The target is a bacterial carboxymuconolactone decarboxylase. Its site is an extended loop near the N-terminus, together with the neighbouring helices, and the binder is an antibody Fv. All structures and binding effects described here are computed, not measured.

Target sequence: MAEQDRWEKGLAKFKEVYCGDVVALPRGSSDFFDLMIENLFGEVWTREALDQRDRRMLMLGAIAAMGESMTFGIQIKAALKNQELTPDQAREILVHMSQYVGYPRVAPLVGVVEQKIAEVAQAAEKSRNETDS

Starting binder: VH: QVQLVQSGAEVKKPGASVKVSCKAFGYDFILNAIHWVRQAPGQGLEWVGWILIVFDIINYAQKFQGRVTMTRDTSISTAYMELSRLRSDDTAVYYCARPDKAHDGMDIWGQGTMVTVSS VL: DIQMTQSPSSVSASVGDRVTIACRASESVSDFLNWYQQRPGKAPQLLIYAADNLESGVPSRFSGSGSGTDFTLTINSLQPEDFATYYCQQYFYIPVTFGGGTKLEIK

Predicted structure:
């Protein structure tokens, strides 16, 4: 059957969602990550009712509500690199979410968003310098 | 500028332990992994294990289970491999290597650390 | 564990020759197969990733092919600097495993 197809499909989606910024785990490294690759990325993220950008927006909202700065930063960086969001749109997420989850919960994310915008801009500049030079 | 620099050669007696360090430069050490691979003189490459740095998730090859410990110190971007109860057949060059995040090939290797086990 | 079998274990060839090295996995590894070159006294260097993709900076005379269980590294128009040992490596399943190596010697 197509059992191997789910893992490979999930891994491809995982790398697409994270823009190749997160190292892949070989199959069997962790039951938690094996299930995540197959089910979350292989089954849920590949469904057609919502596209990748819409799914990331929902996930960013959930993470902001949890107040988890590190995972928010990883997702924002991926969104910027994948051109799903502009810097202004990334900032607008915080404007919007502060109205629903409160300013104290969102405030720590302001610095995270600015840091990730800067990191993406710096990486893009280095790539141009290596190519042009 | 992206590189892995390993500690120097070691000579050990059977039964001792060795701890090899691998310091990372020029990339985000925390969001990546380190593989450890060894090569006995005149022999092929043998995977010892790996560590995913951010979550401290570790897998060892069965052969080394119980004798190897992989750790890291994120404050100094350094990974360690400690092998205990050394035998003469542990004589090898020990490499650390990082996988490329996009395609997972080990694209950066340390220079290797020769560990000689003899009486 | 997935066993990786390389053949031949050594090969002797002349500059300009075409050389083919085989790697067989004991069960399918899809295209999760890398090739490395190791020159004497040096650390291995990545040549090919995901069965058939050249790593940046690798000469186009190198190519990889295959999927599943049977893989091939080909060197077209062998050069003196290609004198080295070549290893395949699967990364589909833990533990990561390497082939036994193929030593390429120039006649």
């Amino acid at each position: 059957m197509a059992e191997q197809d789910r893992w490979e499909k999930g891994l491809a989606k995982f790398k697409e969602v994270y823009c190749g910024d997160v190292v892949a785990l070989p199959r069997g490294s962790s039951d938690f990550f094996d299930l995540m690759i197959e089910n979350l990325f292989g089954e849920v993220w590949t469904r057609e009712a919502l596209d990748q950008r819409d799914r990331r927006m929902l996930m960013l909202g959930a993470i902001a509500a949890m107040g988890e700065s590190m995972t928010f930063g990883i997702q924002i960086k991926a969104a910027l690199k994948n051109q799903e969001l502009t810097p202004d749109q990334a900032r607008e997420i915080l404007v919007h979410m502060s109205q629903y989850v409160g300013y104290p919960r969102v405030a720590p994310l302001v610095g995270v968003v600015e840091q990730k915008i800067a990191e993406v801009a710096q990486a893009a500049e280095k790539s141009r310098n290596e190519t042009d030079s | 500028q992206v590189q892995l620099v390993q500690s120097g050669a070691e000579v050990k007696k059977p039964g001792a332990s060795v701890k090899v360090s691998c310091k990372a430069f020029g990339y985000d050490f925390i969001l990546n992994a380190i593989h450890w691979v060894r090569q006995a003189p005149g022999q092929g490459l043998e995977w010892v294990g790996w560590i995913l740095i951010v979550f401290d998730i570790i897998n060892y090859a069965q052969k080394f289970q119980g004798r190897v410990t992989m750790t890291r110190d994120t404050s100094i971007s350094t990974a360690y491999m400690e092998l205990s109860r050394l035998r003469s057949d542990d004589t090898a060059v020990y490499y650390c290597a990082r996988p490329d995040k996009a395609h997972d090939g080990m694209d950066i290797w340390g220079q290797g650390t020769m560990v000689t086990v003899s009486s | 564990d997935i066993q990786m079998t390389q053949s031949p274990s050594s090969v002797s060839a002349s500059v300009g020759d075409r050389v083919t090295i085989a790697c067989r996995a004991s069960e399918s590894v899809s295209d999760f197969l890398n090739w490395y070159q190791q020159r004497p006294g040096k650390a291995p260097q990545l040549l090919i990733y995901a069965a058939d993709n050249l790593e940046s900076g690798v000469p186009s005379r190198f190519s990889g092919s295959g999927s599943g269980t049977d893989f091939t590294l080909t060197i077209n128009s062998l050069q003196p600097e290609d004198f080295a040992t070549y290893y395949c490596q699967q990364y589909f399943y833990i533990p990561v495993t390497f082939g036994g190596g193929t030593k390429l010697e120039i006649k």

The prefixes H: and L: mark the binder's heavy and light chains, and unprefixed residues belong to the target. Numbering is sequential along each chain.

## Trial 1: H:L52I and L:I94L

Two aliphatic residues become their isomers: H:Leu52, which rests against Leu25, and L:Ile94, which touches Pro26, Gly28 and Ser29 and shares a backbone hydrogen bond with Arg27. With these substitutions, the binder's predicted hold loosens greatly. The variant cannot be placed reliably on the target. Side-chain branching may matter at either position.

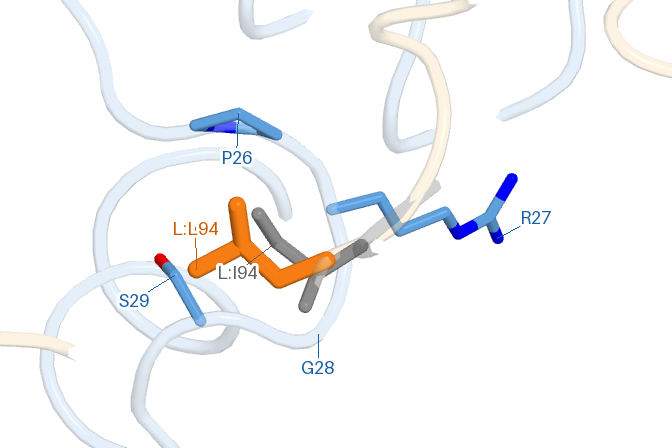
L:I94L beside Pro26 to Ser29, with the old side chain gray, the new one orange and target residues blue. Dashes in these pictures mark polar contacts in a single prediction; a bond that most other predictions lack is treated as absent in the text.

## Trial 2: L:F32K

L:Phe32, in CDR-L1, lies against the helical residues Glu8 and Leu11. Where lysine replaces it, the computed affinity slips. No dependable binding geometry emerges. Any attraction to Glu8 apparently fails to repay the loss of the ring's broad nonpolar face.

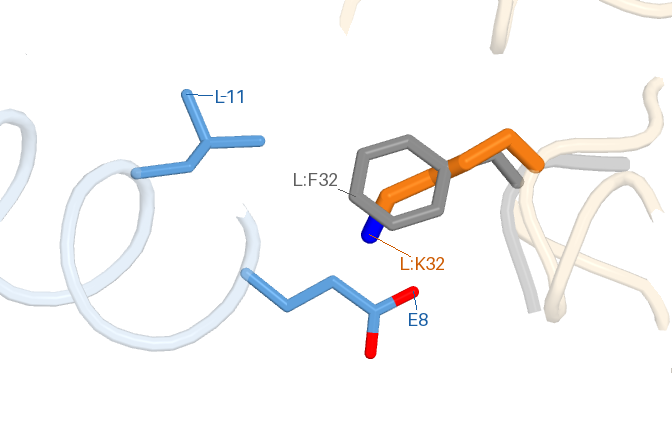
L:F32K beside Glu8 and Leu11.

## Trial 3: H:N59Y

H:Asn59 touches Ser29 and hydrogen-bonds to its backbone. If tyrosine is introduced here, the target is expected to find the binder an essentially unchanged partner. The ring makes no lasting contact, and L:Ile94 also leaves Ser29, suggesting that these contacts contribute little. The substitution is not kept.

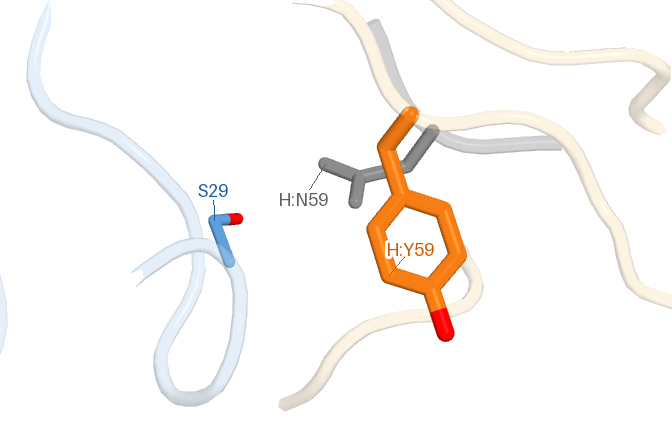
H:N59Y beside Ser29.

## Trial 4: L:Y91H

Histidine replaces L:Tyr91, which only grazes Pro26. The predicted consequence is that binding holds. Histidine is equally peripheral, which probably explains the indifference, and tyrosine stays.

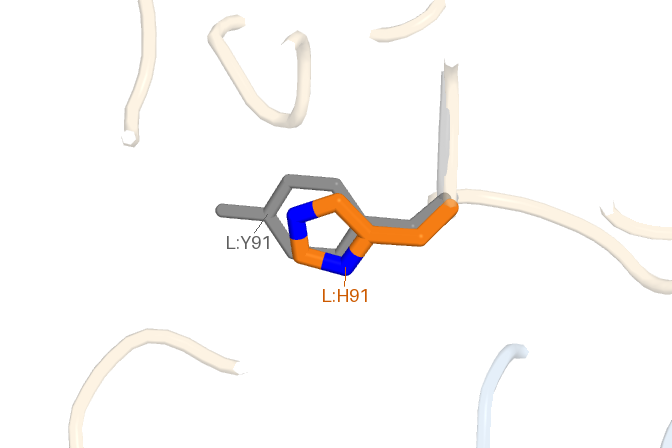
Close-up of L:Y91H, with no target residue near enough to draw.

## Trial 5: H:I57W and L:V96I

Larger side chains replace H:Ile57, which meets Phe33, and L:Val96, which scarcely reaches Pro26. Calculations indicate that the pair is roughly neutral toward complex formation. Tryptophan contacts Ser30 as well as Phe33, and isoleucine settles against Pro26. The added contact brings no evident gain, and neither substitution is kept.

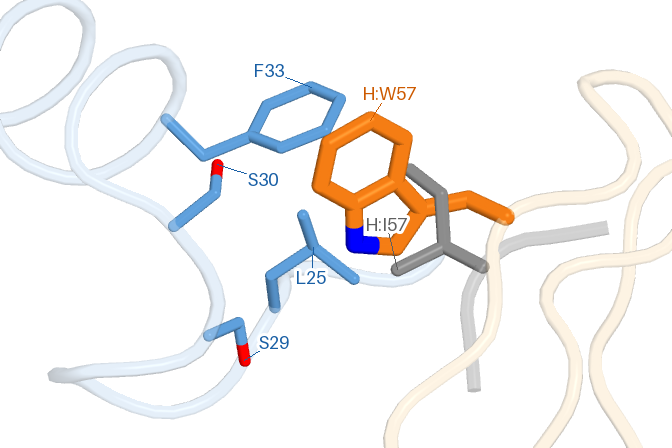
H:I57W among Leu25, Ser29, Ser30 and Phe33.

## Trial 6: L:I94L

L:Ile94, lying along Pro26 to Ser29, now becomes leucine on its own. Judged against the best design so far, still the starting one, the variant's modelled hold is looser. Its placement is uncertain, but moving the branch point outward may suit this loop poorly. The larger loss in trial 1 suggests that H:L52I adds a cost there.

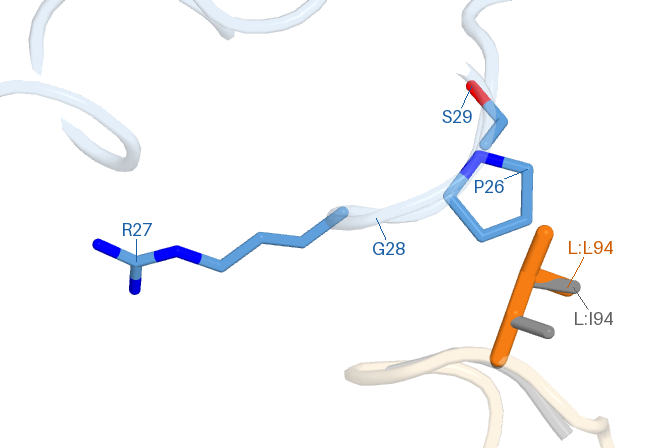
L:I94L beside Pro26, Arg27, Gly28 and Ser29.

## Trial 7: H:N32F and L:S30N

Phenylalanine replaces H:Asn32, which brushes Val23, and asparagine replaces L:Ser30, which hydrogen-bonds to Glu8. With both, the predicted hold loosens sharply. No trustworthy pose results. Both side chains grow, so crowding or a disturbed bond to Glu8 is plausible, but their effects cannot be separated.

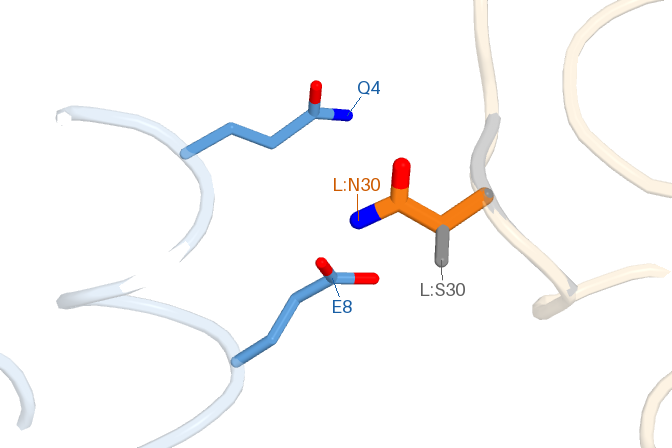
L:S30N near Gln4 and Glu8, with the variant laid onto the earlier design's pose.

## Trial 8: L:I94N

L:Ile94, still against the Pro26 to Ser29 segment, becomes polar. Where this substitution is made, the computed affinity climbs, and the variant becomes the best design so far. Asparagine keeps the backbone bond to Arg27 and the contacts with Gly28 and Ser29 but gives up Pro26. Elsewhere, H:Ala102 loses its backbone bond to Lys15. An amide may suit this backbone-rich surface better than isoleucine or leucine does, although no new hydrogen bond from it explains the gain.

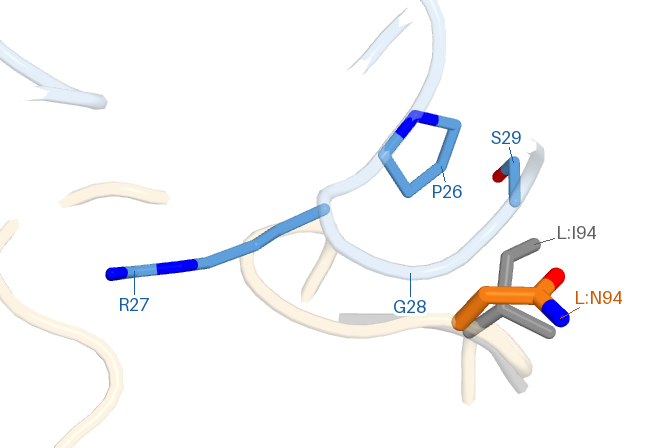
L:I94N beside Pro26 to Ser29.

## Trial 9: H:K101H and H:D104Q

Two charged CDR-H3 residues change. H:Lys101 hydrogen-bonds to the backbone of Asp21 and, through its own backbone, to Lys15, while H:Asp104 forms a salt bridge with Lys15. If both are replaced, the binder is predicted to remain much the same partner, and the pair is not kept.

Histidine bonds to the backbones of Gly20 and Asp21 and touches Val23, while glutamine trades the salt bridge for contact with Ala24. H:Ala102 regains Lys15, and L:Phe32 loses Glu8. Gains and losses may cancel.

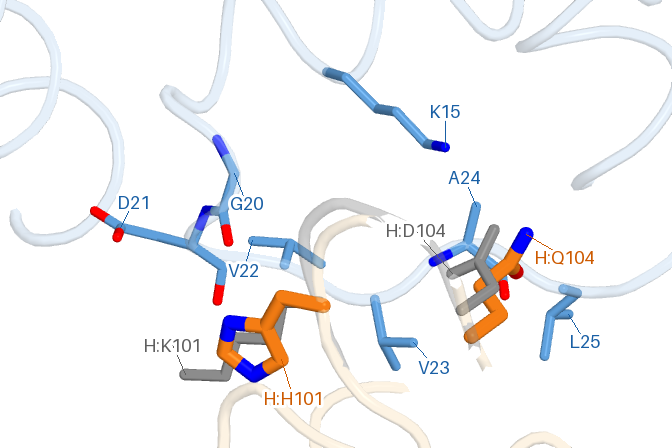
H:K101H and H:D104Q with Lys15 and Gly20 to Leu25.

## Trial 10: H:L31V and H:A102E

Valine replaces H:Leu31, which in the best design so far touches Ile74 and pairs its backbone with that of Val23. Glutamate replaces H:Ala102, at the fringe of Lys15 and Gly20. The modelled consequence is that binding worsens. The complex is poorly defined. Valine may be too short to reach Ile74, or glutamate may be unwelcome near Asp21.

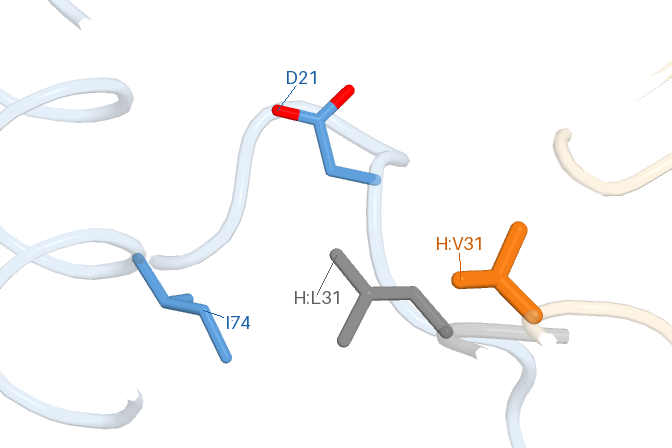
H:L31V near Asp21 and Ile74.

## Trial 11: L:V96D

Aspartate replaces L:Val96, which now sits against Pro26. Calculations indicate that this disfavors complex formation. Aspartate hardly meets the proline ring. Since isoleucine is tolerated in trial 5, the position seems to prefer a nonpolar group to a carboxylate, which is costly to remove from water.

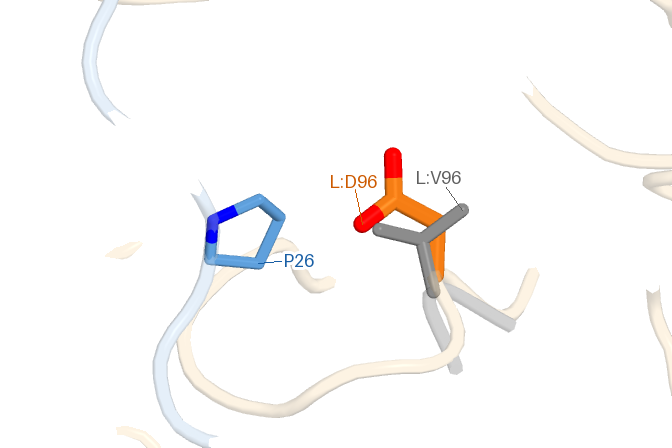
L:V96D beside Pro26.

## Trial 12: L:Y91V and L:F92Y

Adjacent CDR-L3 residues change: L:Tyr91, at the edge of Pro26, and L:Phe92, which lies on Trp7 and Glu8 and shares a backbone bond with Arg27. Judged against the best design so far, the predicted hold is firmer, and both substitutions are carried forward.

L:Tyr92 keeps the old contacts and adds hydrogen bonds to Asp5, Glu8 and Arg27, while L:Val91 remains marginal. L:Asp31 no longer lies near the like charge of Glu8, the backbone bond to Lys15 passes from H:Lys101 to H:Ala102, and L:Asn94 leaves Gly28. The new hydroxyl offers a plausible explanation, but neither substitution is tested alone.

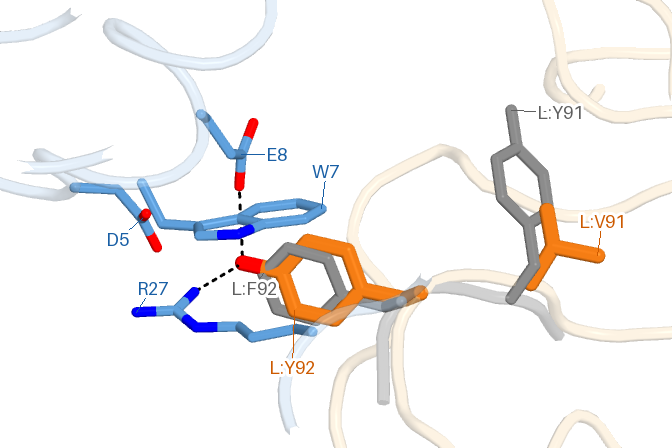
L:F92Y and L:Y91V with Asp5, Trp7, Glu8 and Arg27.

## Trial 13: H:K101P

H:Lys101 now touches Gly20, Asp21 and Val23 and bonds to the backbone of Asp21. With proline in its place, the computed hold tightens greatly, giving a new best design so far. Proline lies along Gly20 to Val23, and its backbone accepts a hydrogen bond from Lys15. H:Ala102 exchanges Lys15 for packing and a backbone bond with Gly20. The ring probably restricts CDR-H3 to a shape that matches the target loop, as lysine and histidine would not.

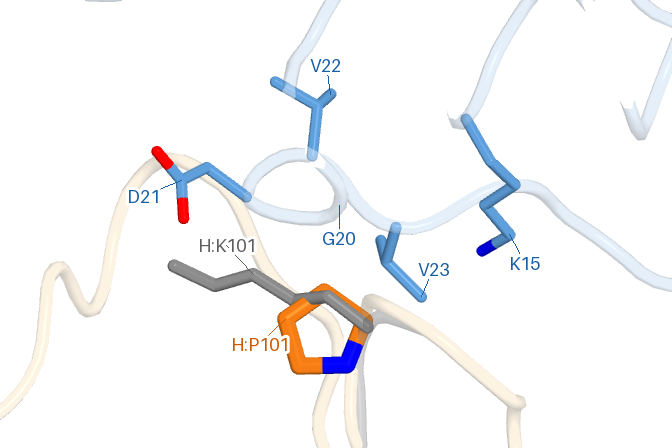
H:K101P with Lys15 and Gly20 to Val23.

## Trial 14: H:A102H and L:F32R

H:Ala102 pairs with Gly20, and L:Phe32 covers Trp7, Glu8 and Leu11. If they become histidine and arginine, the target is expected to find the binder a looser partner. Histidine touches Gly20 without the backbone bond, arginine merely skims Leu11, and H:Pro101 loses Val22 and Val23. Either substitution could be responsible, although trial 2 also argues against a flexible cation in place of L:Phe32.

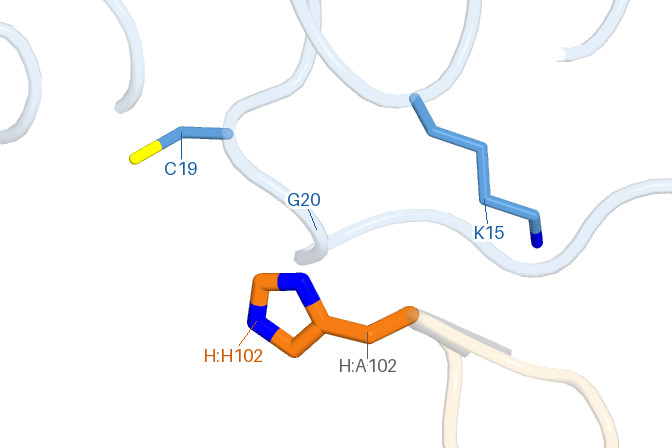
H:A102H near Lys15, Cys19 and Gly20.

## What the target wants

The best design overall is that of trial 13. It carries H:K101P, L:Y91V, L:F92Y and L:I94N, and is predicted to bind far better than the start, with a confidently modelled interface.

Final binder: VH: QVQLVQSGAEVKKPGASVKVSCKAFGYDFILNAIHWVRQAPGQGLEWVGWILIVFDIINYAQKFQGRVTMTRDTSISTAYMELSRLRSDDTAVYYCARPDPAHDGMDIWGQGTMVTVSS VL: DIQMTQSPSSVSASVGDRVTIACRASESVSDFLNWYQQRPGKAPQLLIYAADNLESGVPSRFSGSGSGTDFTLTINSLQPEDFATYYCQQVYYNPVTFGGGTKLEIK

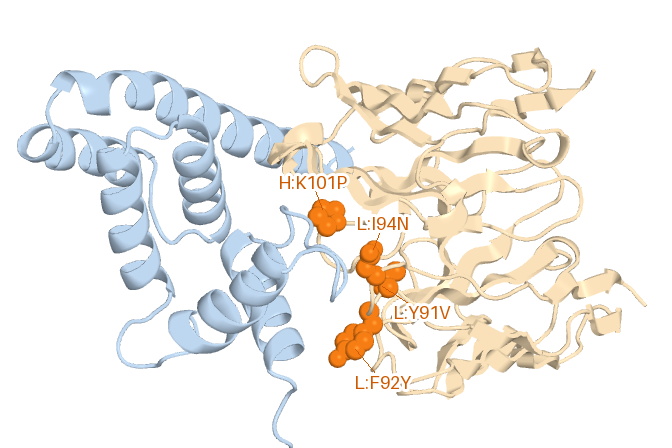
The final complex, with the target pale blue, the binder pale orange and the side chains that differ from the start as orange spheres.

The predictions favor a binder that follows the backbone of the target loop. H:Ala102, H:Leu31, L:Tyr92 and L:Asn94 supply the main-chain pairing, with rigid proline preferred at H:101 and a small polar amide at L:94. Nonpolar groups cover the loop and its surroundings: H:Pro99 on Val23, L:Val96 on Pro26, and H:Trp50, H:Leu52, H:Phe55 and H:Ile57 around Leu25 and Phe33. Along the Trp7 to Lys15 helix, the favored design has aromatic rings at L:32 and L:92, a hydrogen bond from L:Ser30 and a possibly replaceable salt bridge from H:Asp104.

The predictions disfavor a cation at L:32, a carboxylate at L:96 and leucine at L:94. Paired substitutions suggest, less certainly, avoiding β-branching at H:31 and H:52 and extra bulk at H:32, H:102 and L:30. Larger aromatics at H:57 and H:59 appear tolerated but bring no predicted benefit.